Biochemist: The target is a thiol-disulfide oxidoreductase from Alphaproteobacteria, and the site mixes greasy helical faces with arginines and polar loops. How does a minibinder cover the hydrocarbon without stranding polar groups?

Structural biologist: We can compare variants, each against the incumbent, the best design so far. Every structure and effect here is predicted by a model, with no binding measured.

Biochemist: The target sequence is: MKLPAALGDLPRPLYFFDGYCVLCSGFVAFCLARDPEGRLKFASAQSALGRRVLRELGLPDGTFDRTILLLDGDEVYLRSAAVLRSLRHLRGPVRWLRPLILVPAFLRDPLYALIARNRYRWFGRRPSCFVPTPQTRDRFIDL

The binder starts as: GLRKLIKIIFKLIKIFLVIEFDYTKKQMKKQYGDPGGEPFYYFKIVYKRMKKILDIFEKIALKILDKLLA

Co-folded model of the target and the binder:
């Protein structure tokens, strides 16, 4: 999916996550640990920016209930593609998982959907939305 | 056999999780100090839950295999 010109002002790579999801908060920590140069920025799905992005992409308001979203270069990635494409920006042994993008989407996205449907049940829901620490605040947009 | 292969795969996944947890802990401390809280607190929860989920999936996979070979 191509990035609309209306979103060209946003920093990229930019990762949209569910601020109430424990699994998503854990993934943010995973990324922060592997991105010392601060290339990857984050925004909450619950933010005004998250709503603006869905509107400009023509996606339903409930999209972030089913998937995360990655803006990277001139492309928009969803579901398992967003996770796997984000790995190109990360250091460490996780980089060995990059070839998983070669697995066809019809095989990897059902697994993604299974996890997404059960994310609160399996990992929990936060009592309040994600708030960055002072040490990591510069990695978060519109917070 | 195939049962042994399944056990090995899950063992390798569990080892990979330990490596990634230790790497995350070390790097969060190195880069951001001792955060003590978010987001590392929630990462620890995810790690613990993933270990339990993997044990469940391994049991299910072996049970399905045993049924198919019966």

What about the binder swaps Y23W and F40M? Tyr23 lies against target Arg34, Gly92 and Pro93, while Phe40 only grazes Ala29.

Structural biologist: The pair is predicted to weaken binding. Trp23 keeps the same partners and Met40 has no stable contact, so the contacts leave the decline largely unexplained.

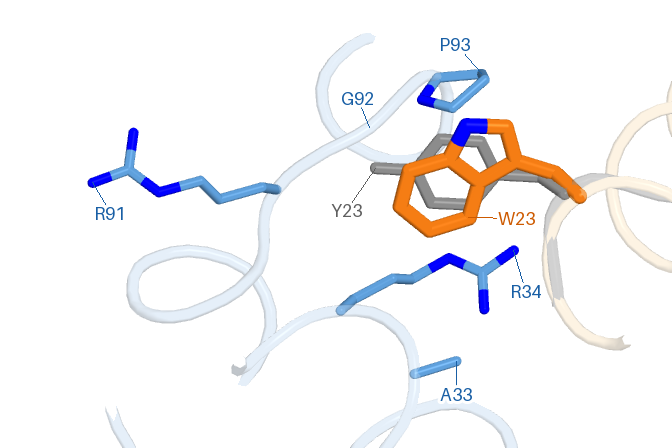
Y23W near target Arg34, Gly92 and Pro93, with the old side chain gray, the new orange and target residues blue. In every panel, a dashed line is a polar contact in that particular model; the text follows the consensus of the predictions, so the two can differ.

Biochemist: Take E20Q, Q31V, Y32M and I45Y. Binder Glu20 forms a salt bridge with target Arg34, hydrogen-bonds to the Val94 backbone and touches Phe30 and Pro93. Gln31 and Tyr32 bond to the target backbone at Ala33 and Leu32, Tyr32 also to Arg139, and Ile45 meets Val22.

Structural biologist: Predicted affinity falls sharply. Neutral Gln20 still bonds to target Arg34 but loses the salt bridge and Val94. Val31 and Met32 lack hydrogen-bonding side chains, and Tyr45's added contact with target Phe123 apparently cannot compensate.

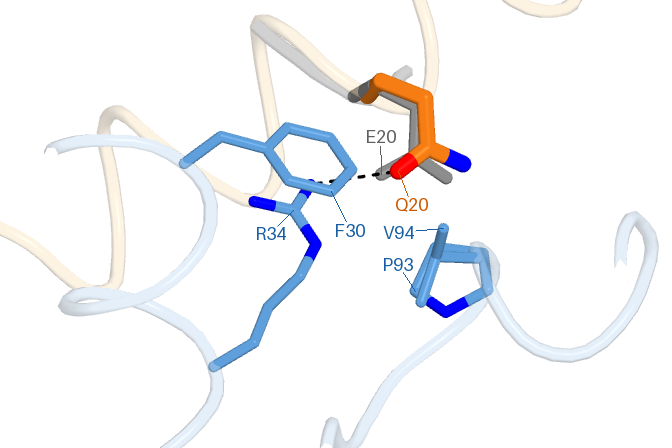
E20Q with target Phe30, Arg34, Pro93 and Val94.

Biochemist: And E20W, Y32Q, E38H and I53D? Besides Glu20 and Tyr32, these replace binder Glu38, paired with target Arg126, and Ile53, resting on Trp122 and Phe123.

Structural biologist: The modelled interaction gets much weaker, with no reliable placement of the binder. Removing salt bridges while putting a charge beside aromatic rings could explain it.

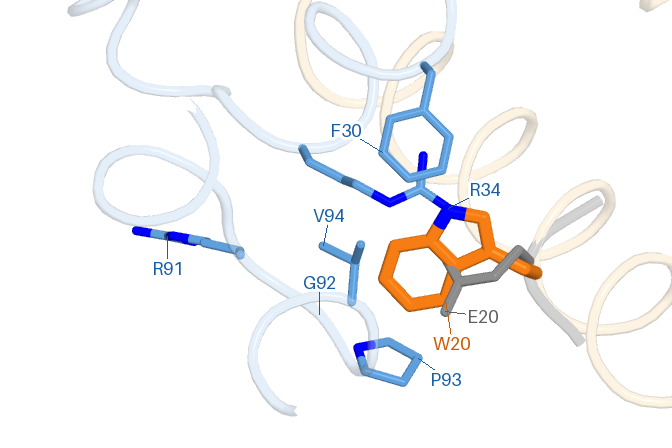
E20W, overlaid on the incumbent's pose, near target Phe30, Arg34 and Val94.

Biochemist: What of P35D and P39H, in the binder's second helix? Pro35 has no lasting contact, and Pro39 touches target Ala29 and Phe130.

Structural biologist: They are predicted to strengthen binding, and both enter the incumbent. Asp35 hydrogen-bonds to target Gln135. His39 bonds to Thr136 and nestles among Leu32, Phe130 and Thr133. Proline offers no side-chain hydrogen bonds, so these replacements probably suit the polar target loop better.

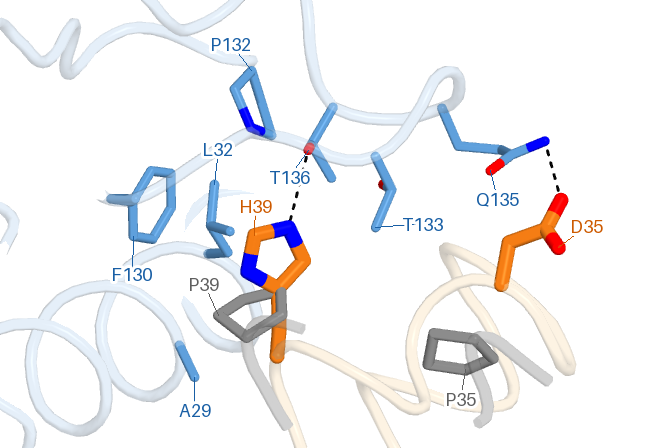
P39H and P35D with target Phe130, Thr133, Gln135 and Thr136.

Biochemist: Then F16Q, Q27N, E38V and F43Y? Binder Phe16 touches target Pro93 and Leu97, Gln27 meets Ala33, Glu38 pairs with Arg126, and Phe43 covers Gly26 and Phe30.

Structural biologist: Predicted affinity rises, and this variant becomes the incumbent. Gln16 keeps target Leu97 and bonds to the Pro93 backbone. Val38 trades the salt bridge for contact with Thr133, while Asn27 and Tyr43 keep their partners. The new hydrogen bond may help, though no swap is tested alone.

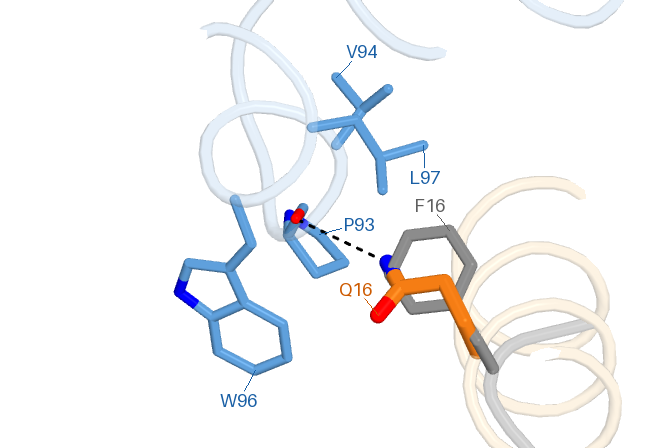
F16Q with target Pro93, Trp96 and Leu97.

Biochemist: Consider Q16F, Q31W, Y42D and I45F. Binder Gln16 and Gln31 bond to the target backbone, Tyr42 lies across Val22, Ser25 and Arg126, and Ile45 touches Val22.

Structural biologist: The modelled interaction gets weaker. Asp42 gains a salt bridge to target Arg126 and a hydrogen bond to Ser25, and Phe45 shifts to Phe123. Phe16 and Trp31 still make contact but lose their bonds to the backbone, which may outweigh the gains.

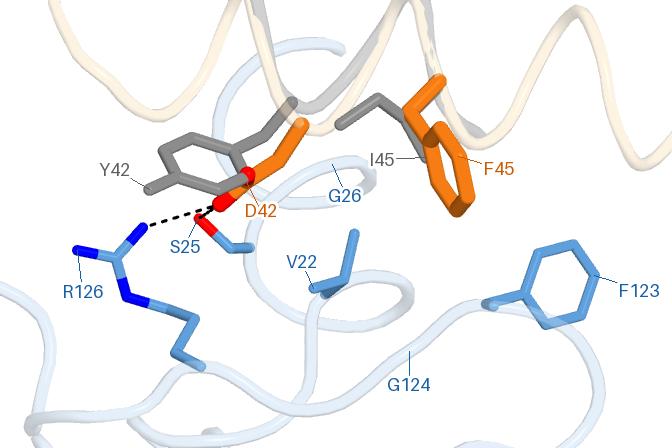
Y42D and I45F with target Val22, Ser25, Phe123 and Arg126.

Biochemist: How about E20Q, D35T, V38M and V46F? Binder Glu20 holds target Arg34, Asp35 sits against Thr133 and Gln135, Val38 touches Thr133, and Val46 meets Val22, Leu23 and Phe123.

Structural biologist: This set is predicted to weaken binding. Gln20 bonds to the target's Pro93 backbone but forfeits the salt bridge, and Phe46 exchanges Val22 for Gly26. Thr35 and Met38 disengage from the target loop, plausibly adding to the cost.

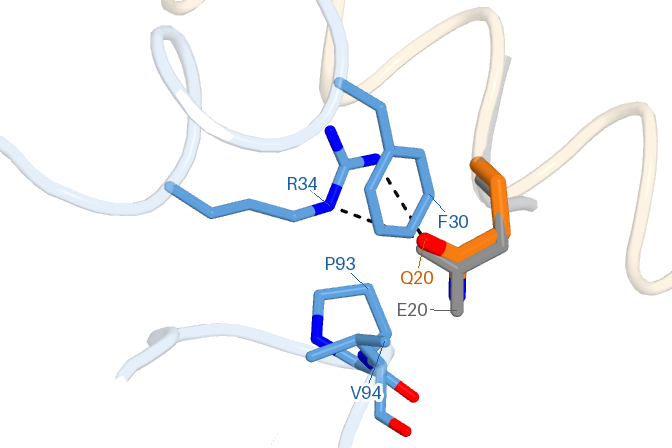
E20Q beside target Arg34, Pro93 and Val94.

Biochemist: And D35Q with Y43G? Binder Asp35 bonds to the backbone of target Gln135, and Tyr43 covers Gly26 and Phe30.

Structural biologist: Predicted affinity falls. Gln35 touches target Gln135 without that bond, and Gly43 barely reaches Gly26. Deleting the ring probably leaves a gap, and glycine also tends to destabilize helices.

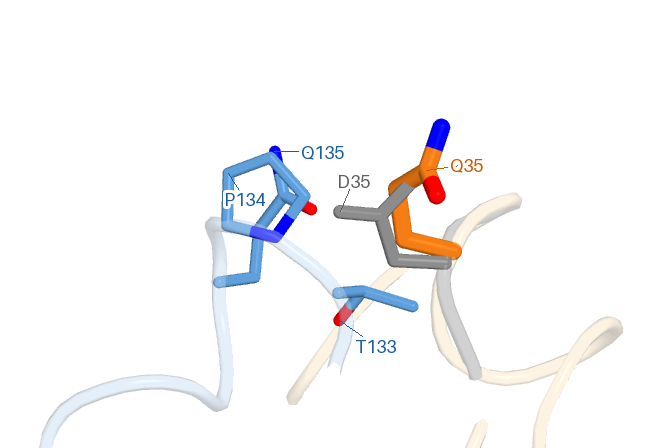
D35Q with target Thr133, Pro134 and Gln135.

Biochemist: What about Y23F and M28L? Binder Tyr23 rests on target Arg34, Gly92 and Pro93, and Met28 on Ala29, Leu32 and Ala33.

Structural biologist: The modelled interaction is essentially unchanged, so the incumbent stays. Phe23 keeps the same partners, suggesting the hydroxyl matters little, and Leu28 gives up only target Ala29.

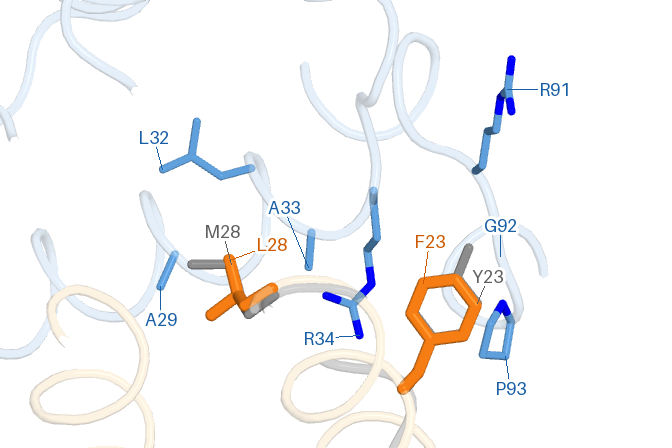
Y23F and M28L with target Leu32, Ala33, Arg34 and Pro93.

Biochemist: Take E20F, T24Y, V38S and F57M. Binder Glu20 and Thr24 both bond to target Arg34, Val38 touches Thr133, and Phe57 meets Trp122.

Structural biologist: Predicted affinity falls steeply, and no dependable binding arrangement emerges. Bulky rings replacing the arginine's polar partners may be responsible, but there are no trustworthy contacts to check.

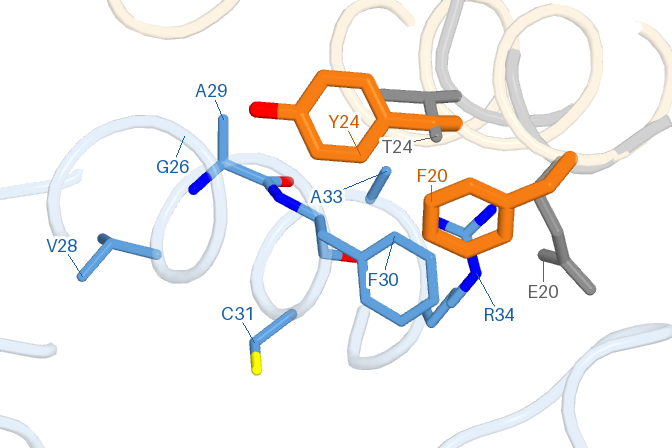
T24Y and E20F, overlaid on the incumbent's pose, near target Phe30, Ala33 and Arg34.

Biochemist: And Q16D, I19L, E20R and D35E? Binder Gln16 and Ile19 engage target Pro93, Glu20 pairs with Arg34, and Asp35 bonds to Gln135.

Structural biologist: These are predicted to weaken binding greatly. Asp16, Leu19 and Glu35 make no persistent contact, and Arg20 keeps only a bond from its backbone to target Arg34. Like charges probably repel there, and binder Tyr23 also slips off target Gly92 and Pro93.

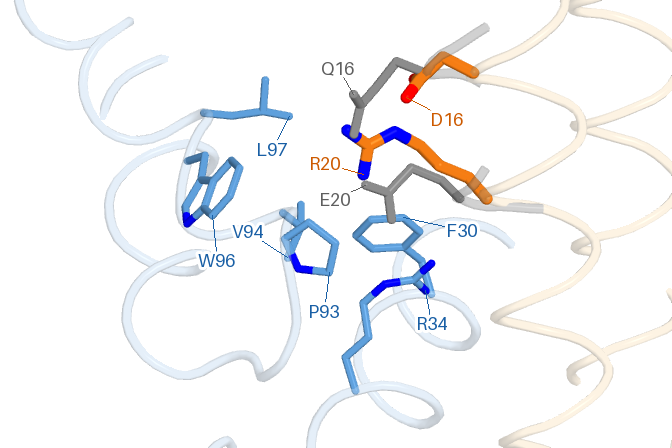
E20R and Q16D with target Arg34, Pro93 and Leu97.

Biochemist: What of E20W, N27I, M28G and M50L? Binder Glu20 spans target Arg34 and Val94, Asn27 and Met28 share Ala33, and Met50 touches Phe123.

Structural biologist: The modelled interaction gets far weaker. Ile27 and Leu50 keep their partners, but Gly28 scarcely reaches the target. Trp20 finds target Leu97 while losing the salt bridge and Val94. Those losses and the stripped methionine packing are the likely causes.

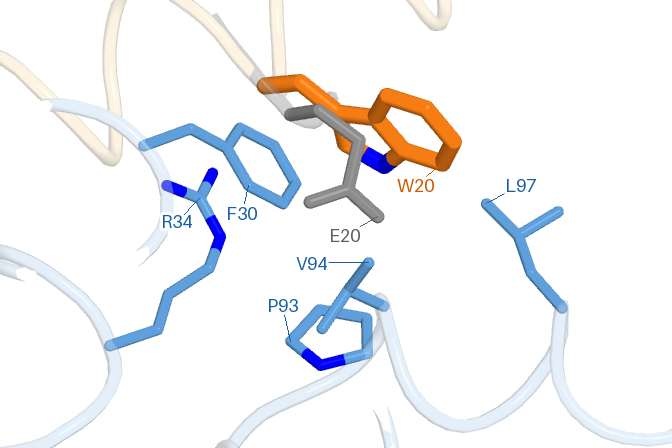
E20W with target Arg34, Val94 and Leu97.

Biochemist: Then Q16N and Y42D? Binder Gln16 reaches target Pro93 and Leu97, and Tyr42 spans Val22, Ser25 and Arg126.

Structural biologist: Predicted affinity falls. Shorter Asn16 loses the bond to target Pro93 and only brushes Leu97. Asp42 again bonds to Ser25 and Arg126, yet an exposed salt bridge may not repay a lost ring. Both Asp42 variants also remove Gln16, so the effects cannot be separated.

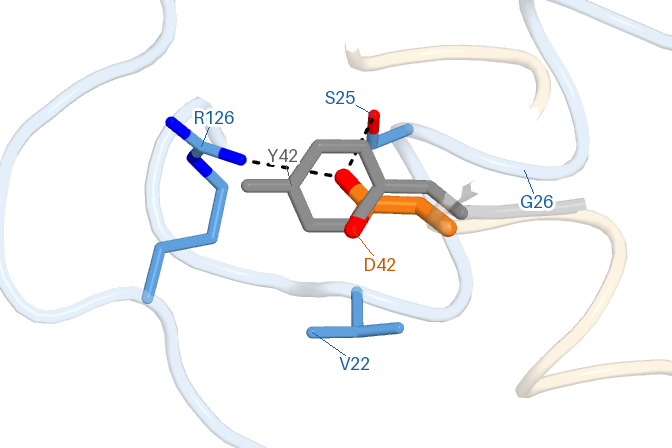
Y42D with target Val22, Ser25 and Arg126.

Biochemist: Consider I19A, E20K, V38L and V46G. Binder Ile19 touches target Pro93, Glu20 pairs with Arg34, Val38 meets Thr133, and Val46 sits among Val22, Leu23 and Phe123.

Structural biologist: This variant is predicted to weaken binding severely, and its placement is uncertain. Lysine would bring positive charge toward target Arg34, while alanine and glycine presumably remove useful packing.

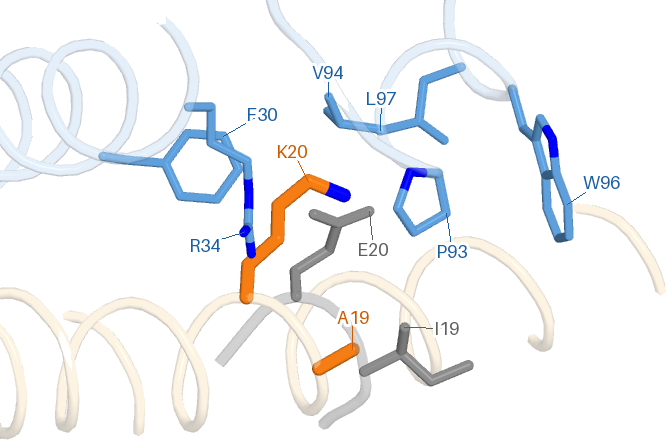
E20K and I19A with target Arg34, Pro93 and Val94.

Biochemist: How about Q16M, E20L, Q31Y and G33Y? Binder Gln16, Glu20 and Gln31 bond to the target backbone at Pro93, Val94 and Ala33, and the loop residue Gly33 skims Gln135.

Structural biologist: The modelled interaction gets weaker. Met16 and Tyr33 find no stable partner, and Leu20 touches target Phe30 but cannot form a salt bridge. Tyr31 trades its bond to Ala33 for one to Arg91, apparently too little to offset the losses.

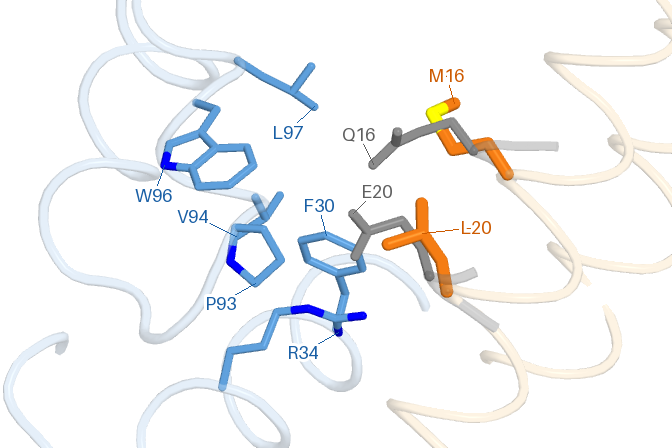
E20L and Q16M with target Phe30, Arg34 and Pro93.

Biochemist: And Q16Y, E20L, I53N and F57Y? Binder Gln16 bonds to target Pro93, Glu20 pairs with Arg34, Ile53 rests on Trp122 and Phe123, and Phe57 on Trp122.

Structural biologist: Predicted affinity falls a long way. Tyr16 preserves the bond to target Pro93, but Leu20 again lacks the salt bridge, and Asn53 and Tyr57 let go of the aromatic patch. That patch may explain why this drop exceeds the other Leu20 variant's.

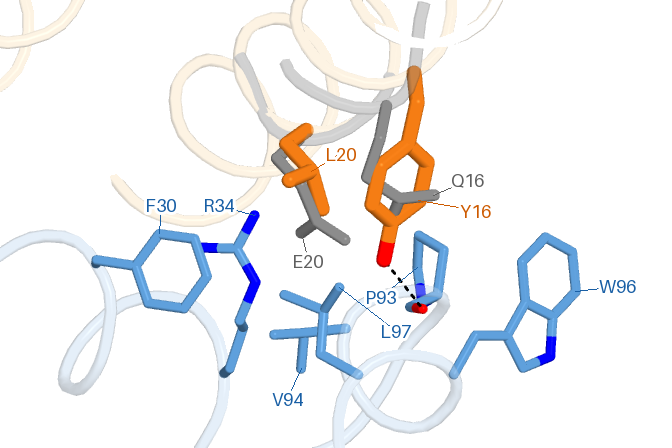
E20L and Q16Y with target Phe30, Arg34, Pro93 and Leu97.

Biochemist: Which design comes out best overall?

Structural biologist: The incumbent carrying F16Q, Q27N, P35D, E38V, P39H and F43Y, with a confidently modelled interface and higher predicted affinity than the start. Its sequence is: GLRKLIKIIFKLIKIQLVIEFDYTKKNMKKQYGDDGGVHFYYYKIVYKRMKKILDIFEKIALKILDKLLA

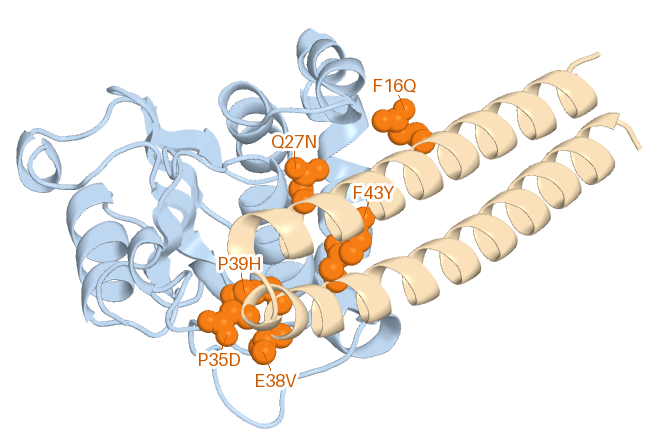
The final complex, target pale blue and binder pale orange, with side chains that differ from the start as orange spheres.

Biochemist: So what does this target want from a binder?

Structural biologist: The predictions favor glutamate at binder position 20, pairing with target Arg34 and bonding to the Val94 backbone. Every variant replacing it fares worse, though always alongside other swaps. They also favor polar side chains that reach the target backbone, as Gln16, Gln31 and Tyr32 do, and Asp35 and His39 against the target loop from Thr133 to Thr136.

Around those, the models prefer rings at binder positions 23, 42 and 43, methionine or leucine at 28, and nonpolar side chains at 46, 50, 53 and 57 over target Trp122 and Phe123. With the caution that all swaps come in groups, they argue against positive charge or bulky rings at 20, glycine at packing positions, polar groups at 53, and exchanging Tyr42 merely to gain a salt bridge.